# Side-chain requirements of a minibinder against a Magnetospirillum GntR-type protein

The surface covered on the target, an HTH gntR-type domain-containing protein from Magnetospirillum, is largely helical: a stretch of leucines and valines bordered by charged side chains and short loops. The minibinder lays two helices and an N-terminal loop across it.

Target sequence: MPSNPSAVGCAKVTMAERVWQQLAVEIVSGNVAGGRRLDEVEQAQRLGVSRTPLRESLRQLAALGLVENRPHRGVVVADGVGAGLFEVLAELEAACARSAAEKLAPDQAEVLRRLPADAMTILPWLREASGNAVLRGLLNTLWYPLVKDCQAQTAECQALIQSLRDSVAAGDANKAADAALAYVRRCRQLFLG

Starting binder sequence: SAGGMSKEELIAETIALIIRLIRLQREIDNDDGDESEEEKERRKRIVKRVIAQAISILFQLLQ

Predicted structure:
């Protein structure tokens, strides 16, 4: 009997990581407007944390380009970042899907056909199966702040993931890439409006 | 039984990815929408960071 609690992966999440994930989602979704100054005291109070994990989170957000350190204004939310993030993710997922469709062994294709057509199952599986550590690392990093909010369960999203799974299993690289692009573009629409 | 990509294949795929991301930058630049040049630069900010990361990985692979 497997006893693997699904809530605990192999990764530990620090307070700073939880904070920057939450801020990253708010910034990318547009819930915190671009150009807005982020006050450290205000944000620490709102998020229920001390200033130390908040400052570390802001440093990480700046490294990703989600905020900017501006002279005389402090930390300012970058504008238009959500669109850029989803554009990169679309290209990377399409490349991953194409590579997987071109290179998937028959036994892997059989495994893939049996997986549920769920984005949180299919997309990580394709990253591992592609054998491309660069794509896997980039995708894991860039999706990380969105992972808990990218559970689009619309009929359209389900159909796109099903098309992606089936296209990869059939070795149809162009159709797989198109399905991946369409899925990420749909996520962008749902997440950003 | 996926087996990893060979080092040579991974180098080639990383170069192709960098080229595709550079093309994405051009597509953003050529977008005829209502965006100002400043707004386009903001959209490209993450693209530039990912390109830099991919180039860094490429140099590690060529070592």
């Amino acid at each position: 009997m497997p006893s693997n609690p699904s809530a605990v992966g192999c990764a530990k999440v620090t307070m700073a990581e939880r904070v920057w994930q939450q801020l990253a989602v708010e910034i990318v979704s547009g819930n915190v407007a671009g150009g807005r100054r982020l006050d450290e005291v205000e944000q620490a109070q709102r998020l229920g944390v001390s200033r130390t994990p908040l400052r570390e989170s802001l440093r990480q957000l700046a490294a990703l380009g989600l905020v900017e350190n501006r002279p005389h204004r402090g930390v300012v939310v970058a504008d238009g970042v959500g669109a850029g993030l989803f554009e990169v993710l679309a290209e990377l997922e399409a490349a991953c899907a194409r590579s997987a469709a071109e290179k998937l062994a028959p036994d892997q294709a059989e495994v893939l056909r049996r997986l549920p057509a769920d984005a949180m199952t299919i997309l990580p599986w394709l990253r591992e199966a592609s054998g491309n550590a660069v794509l896997r690392g980039l995708l894991n990093t860039l999706w990380y702040p969105l992972v808990k909010d990218c559970q689009a369960q619309t009929a359209e999203c389900q159909a796109l993931i099903q098309s992606l799974r089936d296209s990869v299993a059939a070795g149809d690289a162009n159709k797989a890439a198109d399905a991946a692009l369409a899925y990420v573009r749909r996520c962008r629409q749902l997440f950003l409006g | 039984s996926a087996g990893g990509m060979s080092k040579e294949e991974l180098i080639a795929e990383t170069i192709a990815l960098i080229i595709r991301l550079i093309r994405l930058q051009r597509e953003i630049d050529n977008d005829d929408g209502d965006e100002s040049e400043e707004e386009k630069e903001r959209r490209k900010r993450i693209v530039k960071r990912v390109i830099a990361q991919a180039i860094s990985i490429l140099f590690q692979l060529l070592q």

All structures and binding effects here come from evaluating computer-modelled interfaces, and none is measured. Each design introduces one or more swaps into the current lead, the best binder so far.

## 1. Ala2Phe/Asp34Gly

Ala2Phe/Asp34Gly is predicted to outperform the starting binder. In the binder's N-terminal loop, Ala2 only grazes target Gln108 and Ala129, whereas Phe2 rests against both and also reaches Trp125 and Glu128. Binder position 34 makes no lasting contact either way. The ring is the likelier contributor, although the swaps are not separated here. Both are carried forward.

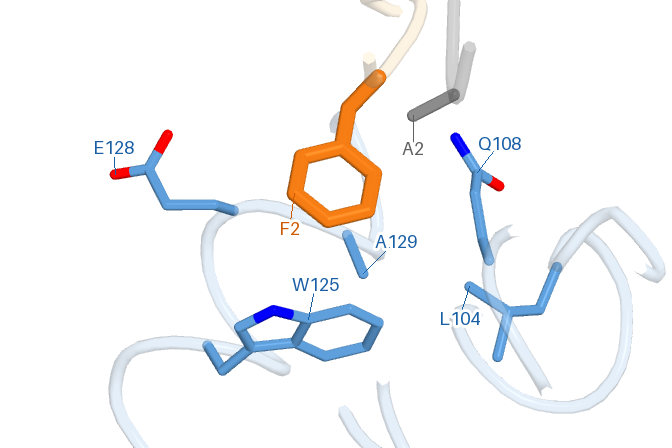
Ala2Phe is shown with the old side chain gray, the new one orange, and target residues, including Gln108, Trp125, Glu128 and Ala129, blue. Only one of the repeated predictions is pictured each time, with dashes for its possible hydrogen bonds; the text goes by what most predictions agree on, which may be fewer bonds.

## 2. Glu39Gln

The Glu39Gln variant binds tighter than the current lead in the model, and the swap is kept. It removes a negative charge from the binder's second helix, but neither side chain steadily touches the target, so the contacts do not explain the gain.

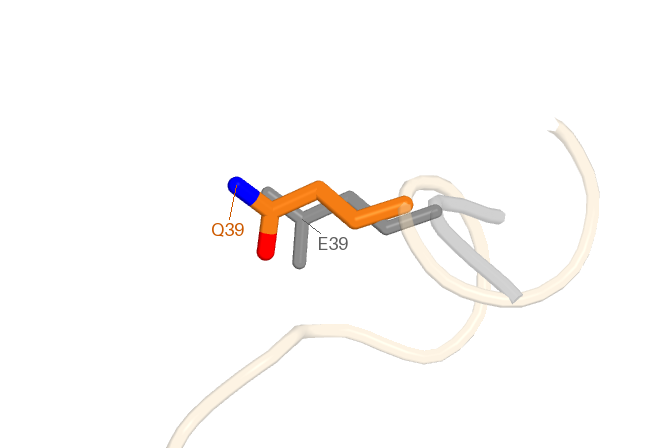
Glu39Gln is shown with no target residue near enough to draw.

## 3. Met5Leu

Relative to the current lead, Met5Leu is expected to bind far worse. Both residues in this binder loop lie against target Lys103, Gly131 and Asn132 and form a backbone hydrogen bond with Gly131. Binder Glu13 and Val50 even gain contacts, leaving the loss unexplained.

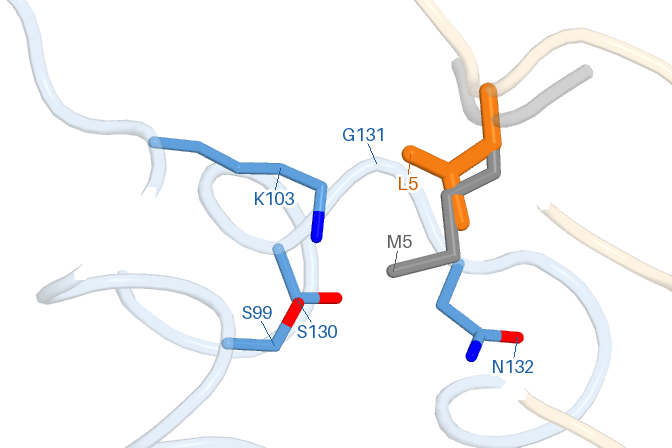
Met5Leu is shown beside target Lys103, Gly131 and Asn132.

## 4. Ile28Val

The Ile28Val variant is predicted to associate far less readily than the current lead. Ile28, in the binder's first helix, leans on target Glu87; with valine, the binder cannot be placed reliably. The shorter side chain may no longer span that gap.

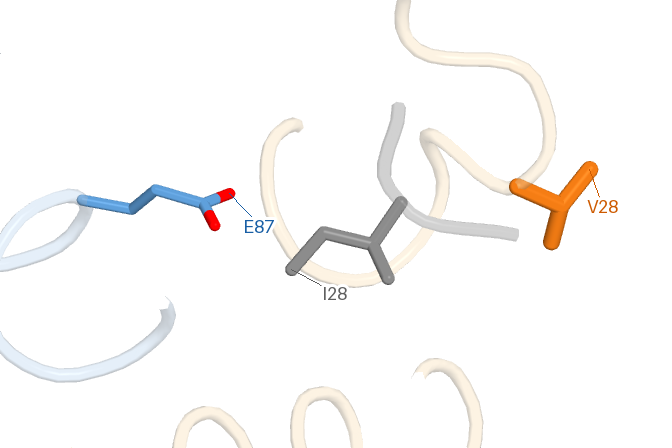
Ile28Val is overlaid on the earlier design's pose beside target Glu87.

## 5. Met5Phe/Leu21Arg

Met5Phe/Leu21Arg underperforms the current lead by a wide computed margin. Binder Met5 sits against target Lys103, Gly131 and Asn132, and binder Leu21 against target Glu91, but the variant has no dependable binding geometry. Either a rigid ring in the loop or a new charge on the first helix could be responsible.

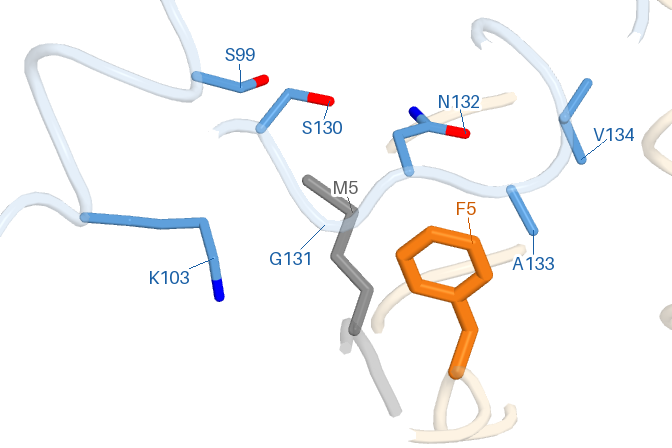
Met5Phe is overlaid on the earlier design's pose near target Lys103, Gly131 and Asn132.

## 6. Arg43Gly

Against the current lead, Arg43Gly has much weaker predicted binding. The swap removes a salt bridge from the binder's second helix to target Glu87, and no convincing complex emerges. Losing the charge pair is a plausible cause, perhaps compounded by glycine's tendency to loosen helices.

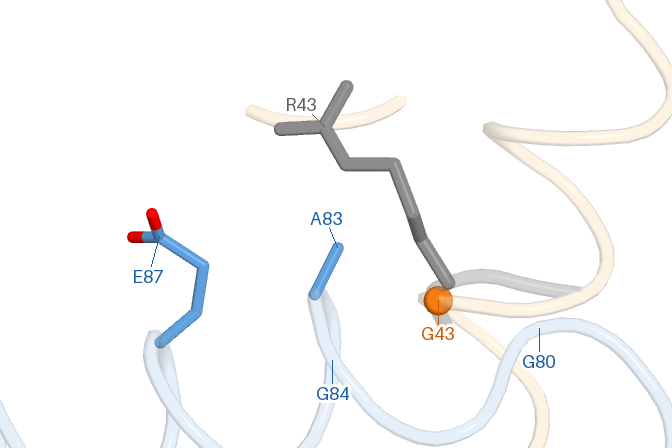
Arg43Gly is shown with target Gly80, Ala83, Gly84 and Glu87.

## 7. Arg42Glu/Val47Ala

Compared with the current lead, Arg42Glu/Val47Ala is expected to bind far worse. On the binder's second helix, Arg42 pairs with target Asp79 and Val47 meets target Val88; the variant's placement is uncertain. Charge repulsion, reduced hydrophobic packing or both could account for this.

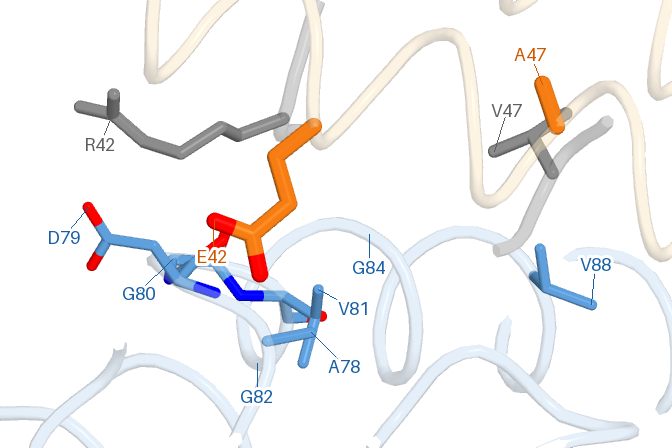
Arg42Glu/Val47Ala is overlaid on the earlier design's pose near target Asp79 and Val88.

## 8. Ile46Leu

The Ile46Leu variant is modelled as associating less readily than the current lead. This second-helix side chain shifts from target Val81 and Leu85 to Leu85 and Val88. Binder Glu13 gains polar contacts, but binder Phe2 loses target Trp125 and Glu128, and binder Ser1 its hydrogen bond to target Gln108. Since the residues are isomers, branching appears to influence how the binder sits.

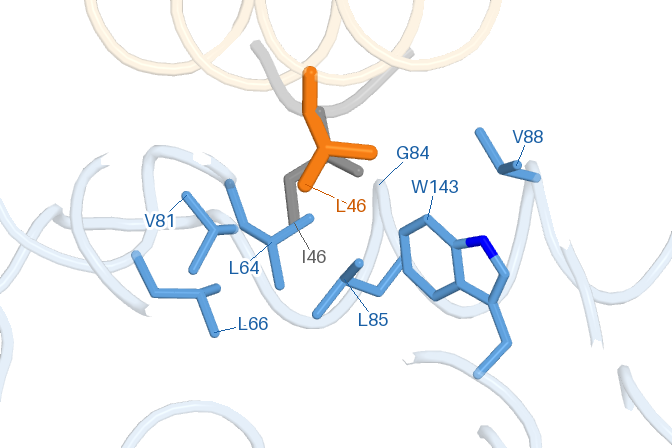
Ile46Leu is shown among target Val81, Leu85 and Val88.

## 9. Ala12Glu/Arg42Ala

Ala12Glu/Arg42Ala is predicted to outperform the current lead, and both swaps are retained. Position 12, on the binder's first helix, has no stable target contact before or after. Binder Ala42 still touches target Asp79 without the salt bridge. That bridge thus seems dispensable here, though the contacts do not reveal which swap helps.

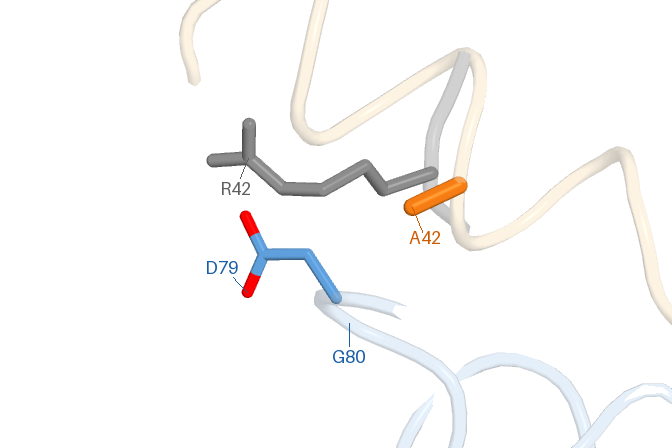
Arg42Ala is shown beside target Asp79 and Gly80.

## 10. Leu10Ala/Leu61Ala

In the model, Leu10Ala/Leu61Ala binds much more weakly than the current lead. Binder Leu10 rests on target Asn132, which alanine scarcely reaches, while binder position 61 has no steady contact in either form. Binder Met5 also loses its hydrogen bond to target Gly131, and binder Leu17 its packing on target Leu135. Leu10 may brace this region, but a role for Leu61 in the binder's fold cannot be excluded.

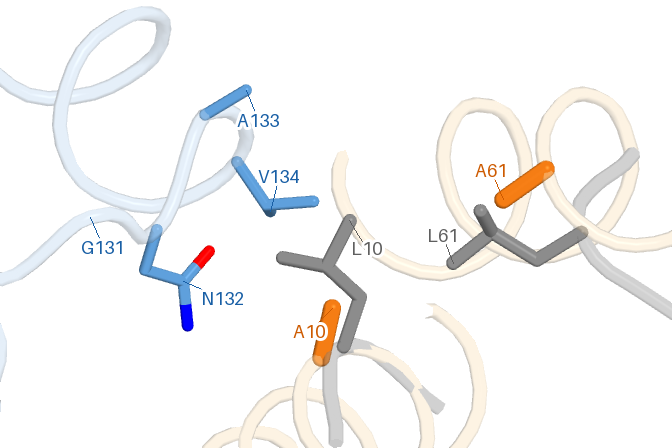
Leu10Ala/Leu61Ala is shown with target Gly131, Asn132, Ala133 and Val134.

## 11. Phe2Ser/Ala42Arg

Relative to the current lead, Phe2Ser/Ala42Arg is expected to bind worse. Binder Ser2 merely brushes target Glu128, giving up the ring's packing around Trp125, while binder Arg42 recovers the salt bridge to target Asp79. The restored bridge apparently fails to offset the lost ring, although the effects are not separated.

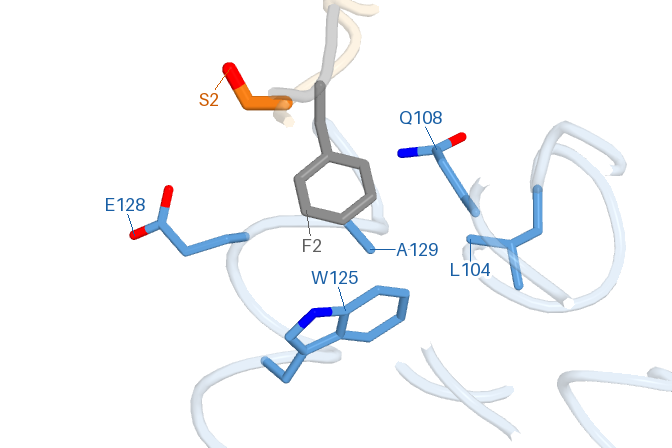
Phe2Ser is shown with target Gln108, Trp125, Glu128 and Ala129.

## 12. Arg43Val/Arg49Tyr

The Arg43Val/Arg49Tyr variant is predicted to associate far less readily than the current lead. Binder Arg43 pairs with target Glu87, despite lying near target Arg188, and binder Arg49 hydrogen-bonds to the target backbone at Ala62 and touches Gly65. Without these arginines the model finds no trustworthy arrangement. This echoes Arg43Gly, though the tyrosine may contribute.

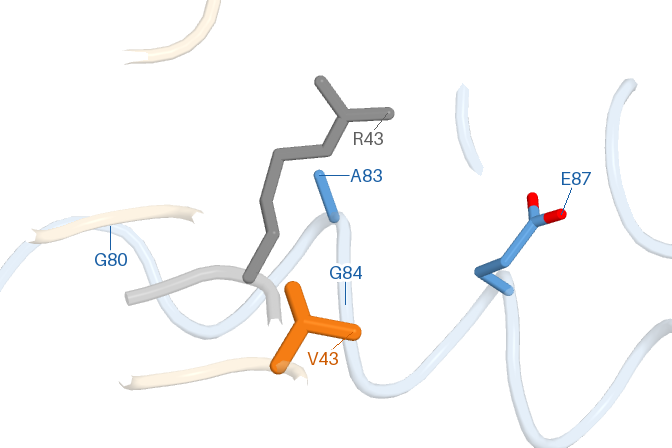
Arg43Val is shown with target Gly80, Ala83, Gly84 and Glu87.

## 13. Met5Tyr

Met5Tyr falls far short of the current lead in predicted binding. Tyrosine keeps the packing on target Lys103, Gly131 and Asn132 and adds a hydrogen bond to Ser99, but loses the backbone bond to Gly131. Binder Leu17 also leaves target Leu135. The bulky ring may displace the loop.

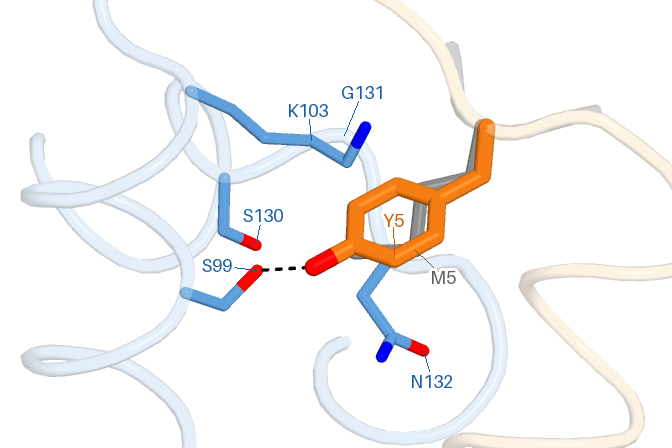
Met5Tyr is shown beside target Ser99, Lys103, Gly131 and Asn132.

## 14. Phe2Leu

The Phe2Leu variant has weaker computed binding than the current lead. Leucine only skims target Ala129, where phenylalanine covers Gln108, Trp125, Glu128 and Ala129. This single swap suggests that hydrophobicity alone is insufficient and that the patch suits a broad aromatic face.

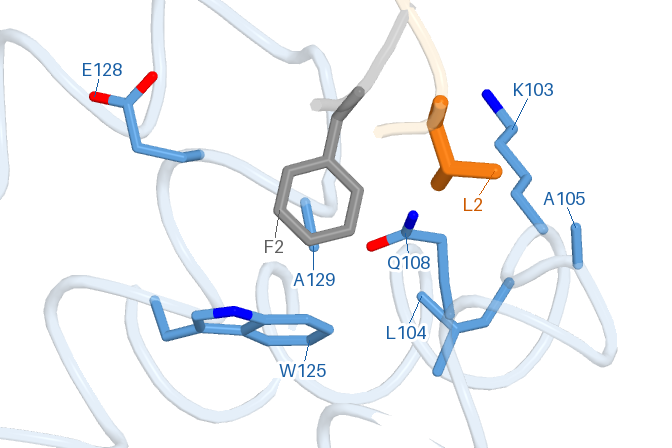
Phe2Leu is shown with target Gln108, Trp125, Glu128 and Ala129.

## 15. Gly4Asn/Ala54Leu

Compared with the current lead, Gly4Asn/Ala54Leu is expected to bind better, and both swaps are adopted. Binder position 4 stays in marginal contact with target Gly131. On the binder's second helix, Leu54 reaches target Leu138, where alanine makes no steady contact. This added hydrophobic packing is a plausible cause, but neither swap is tested alone.

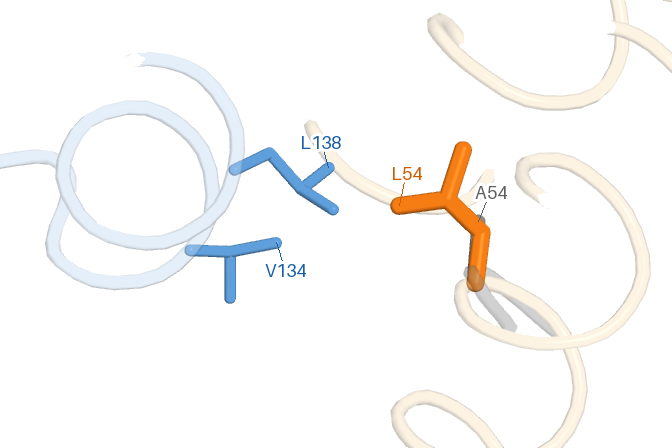
Ala54Leu is shown beside target Val134 and Leu138.

## 16. Met5Leu/Gln53Lys

The Met5Leu/Gln53Lys variant is predicted to associate about as readily as the current lead, which stays in place. Binder Leu5 preserves methionine's contacts and adds target Lys103, binder Glu13 gains polar contacts, and binder position 53 only grazes target Leu138 either way. Leucine's large penalty in design 3 may therefore depend on the surrounding sequence, or be offset here by the lysine.

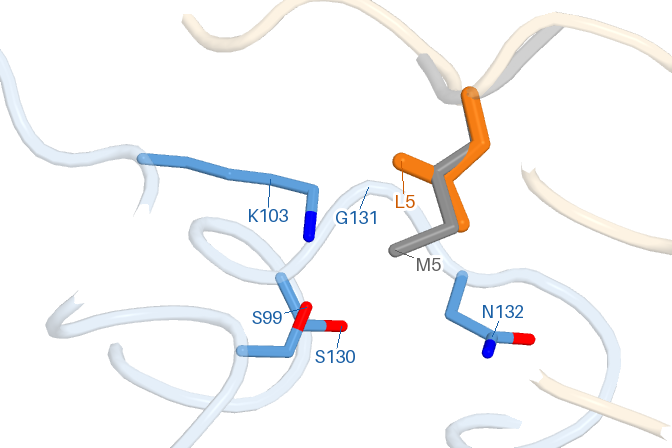
Met5Leu is shown with target Ser99, Lys103, Gly131 and Asn132.

## 17. Leu24Phe

Leu24Phe is predicted to underperform the current lead. This first-helix side chain keeps target Glu87 but trades nonpolar Val88 for charged Glu91. Binder Leu17 loses target Leu92, and binder Ser1 its hydrogen bond to target Gln108. The ring probably fits poorly in the space leucine occupies.

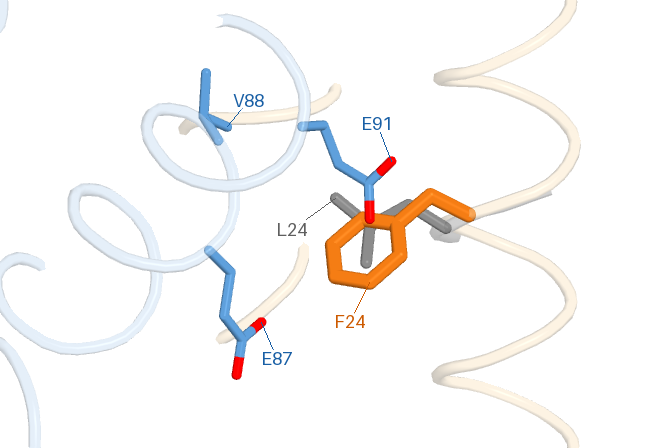
Leu24Phe is shown beside target Glu87, Val88 and Glu91.

## What the target asks of a binder

Design 15 is the best overall and is predicted to bind far better than the start. It carries Ala2Phe/Gly4Asn/Ala12Glu/Asp34Gly/Glu39Gln/Arg42Ala/Ala54Leu.

Final binder sequence: SFGNMSKEELIEETIALIIRLIRLQREIDNDDGGESEEQKEARKRIVKRVIAQLISILFQLLQ

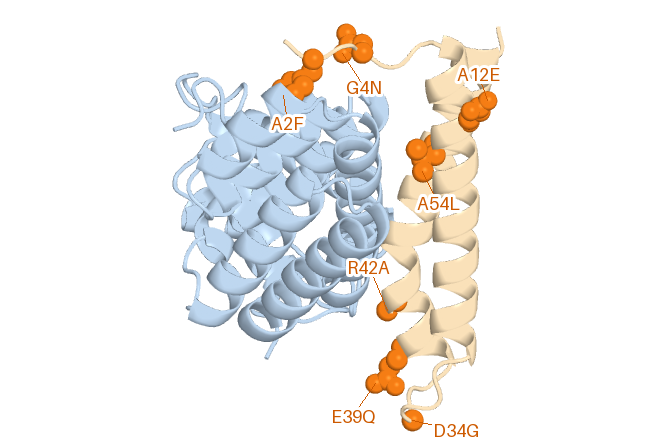
The final complex is shown with the target pale blue, the binder pale orange, and side chains that differ from the start as orange spheres.

The predictions favor a closely fitted aliphatic centre. Binder Leu17, Leu24, Ile46, Val47, Val50, Leu54 and Ile57 cover the target's hydrophobic stretch, including Leu85, Val88, Leu92 and Leu138, with binder Leu10 and Ile28 packing alongside. In the N-terminal loop, they favor phenylalanine at position 2, against target Trp125, and methionine at 5, with its backbone bonded to target Gly131; leucine at 5 is tolerated in only one combination. The best-supported charge pair joins binder Arg43 to target Glu87, whereas a salt bridge from position 42 appears optional.

The same predictions argue against aromatic rings at binder positions 5 and 24, a shorter side chain at 28, altered branching at 46 and removal of Arg43. Trimming Leu10, Val47 or Leu61, replacing Leu21 or Arg49, and placing glutamate at 42 also warrant caution, although that evidence comes only from paired swaps.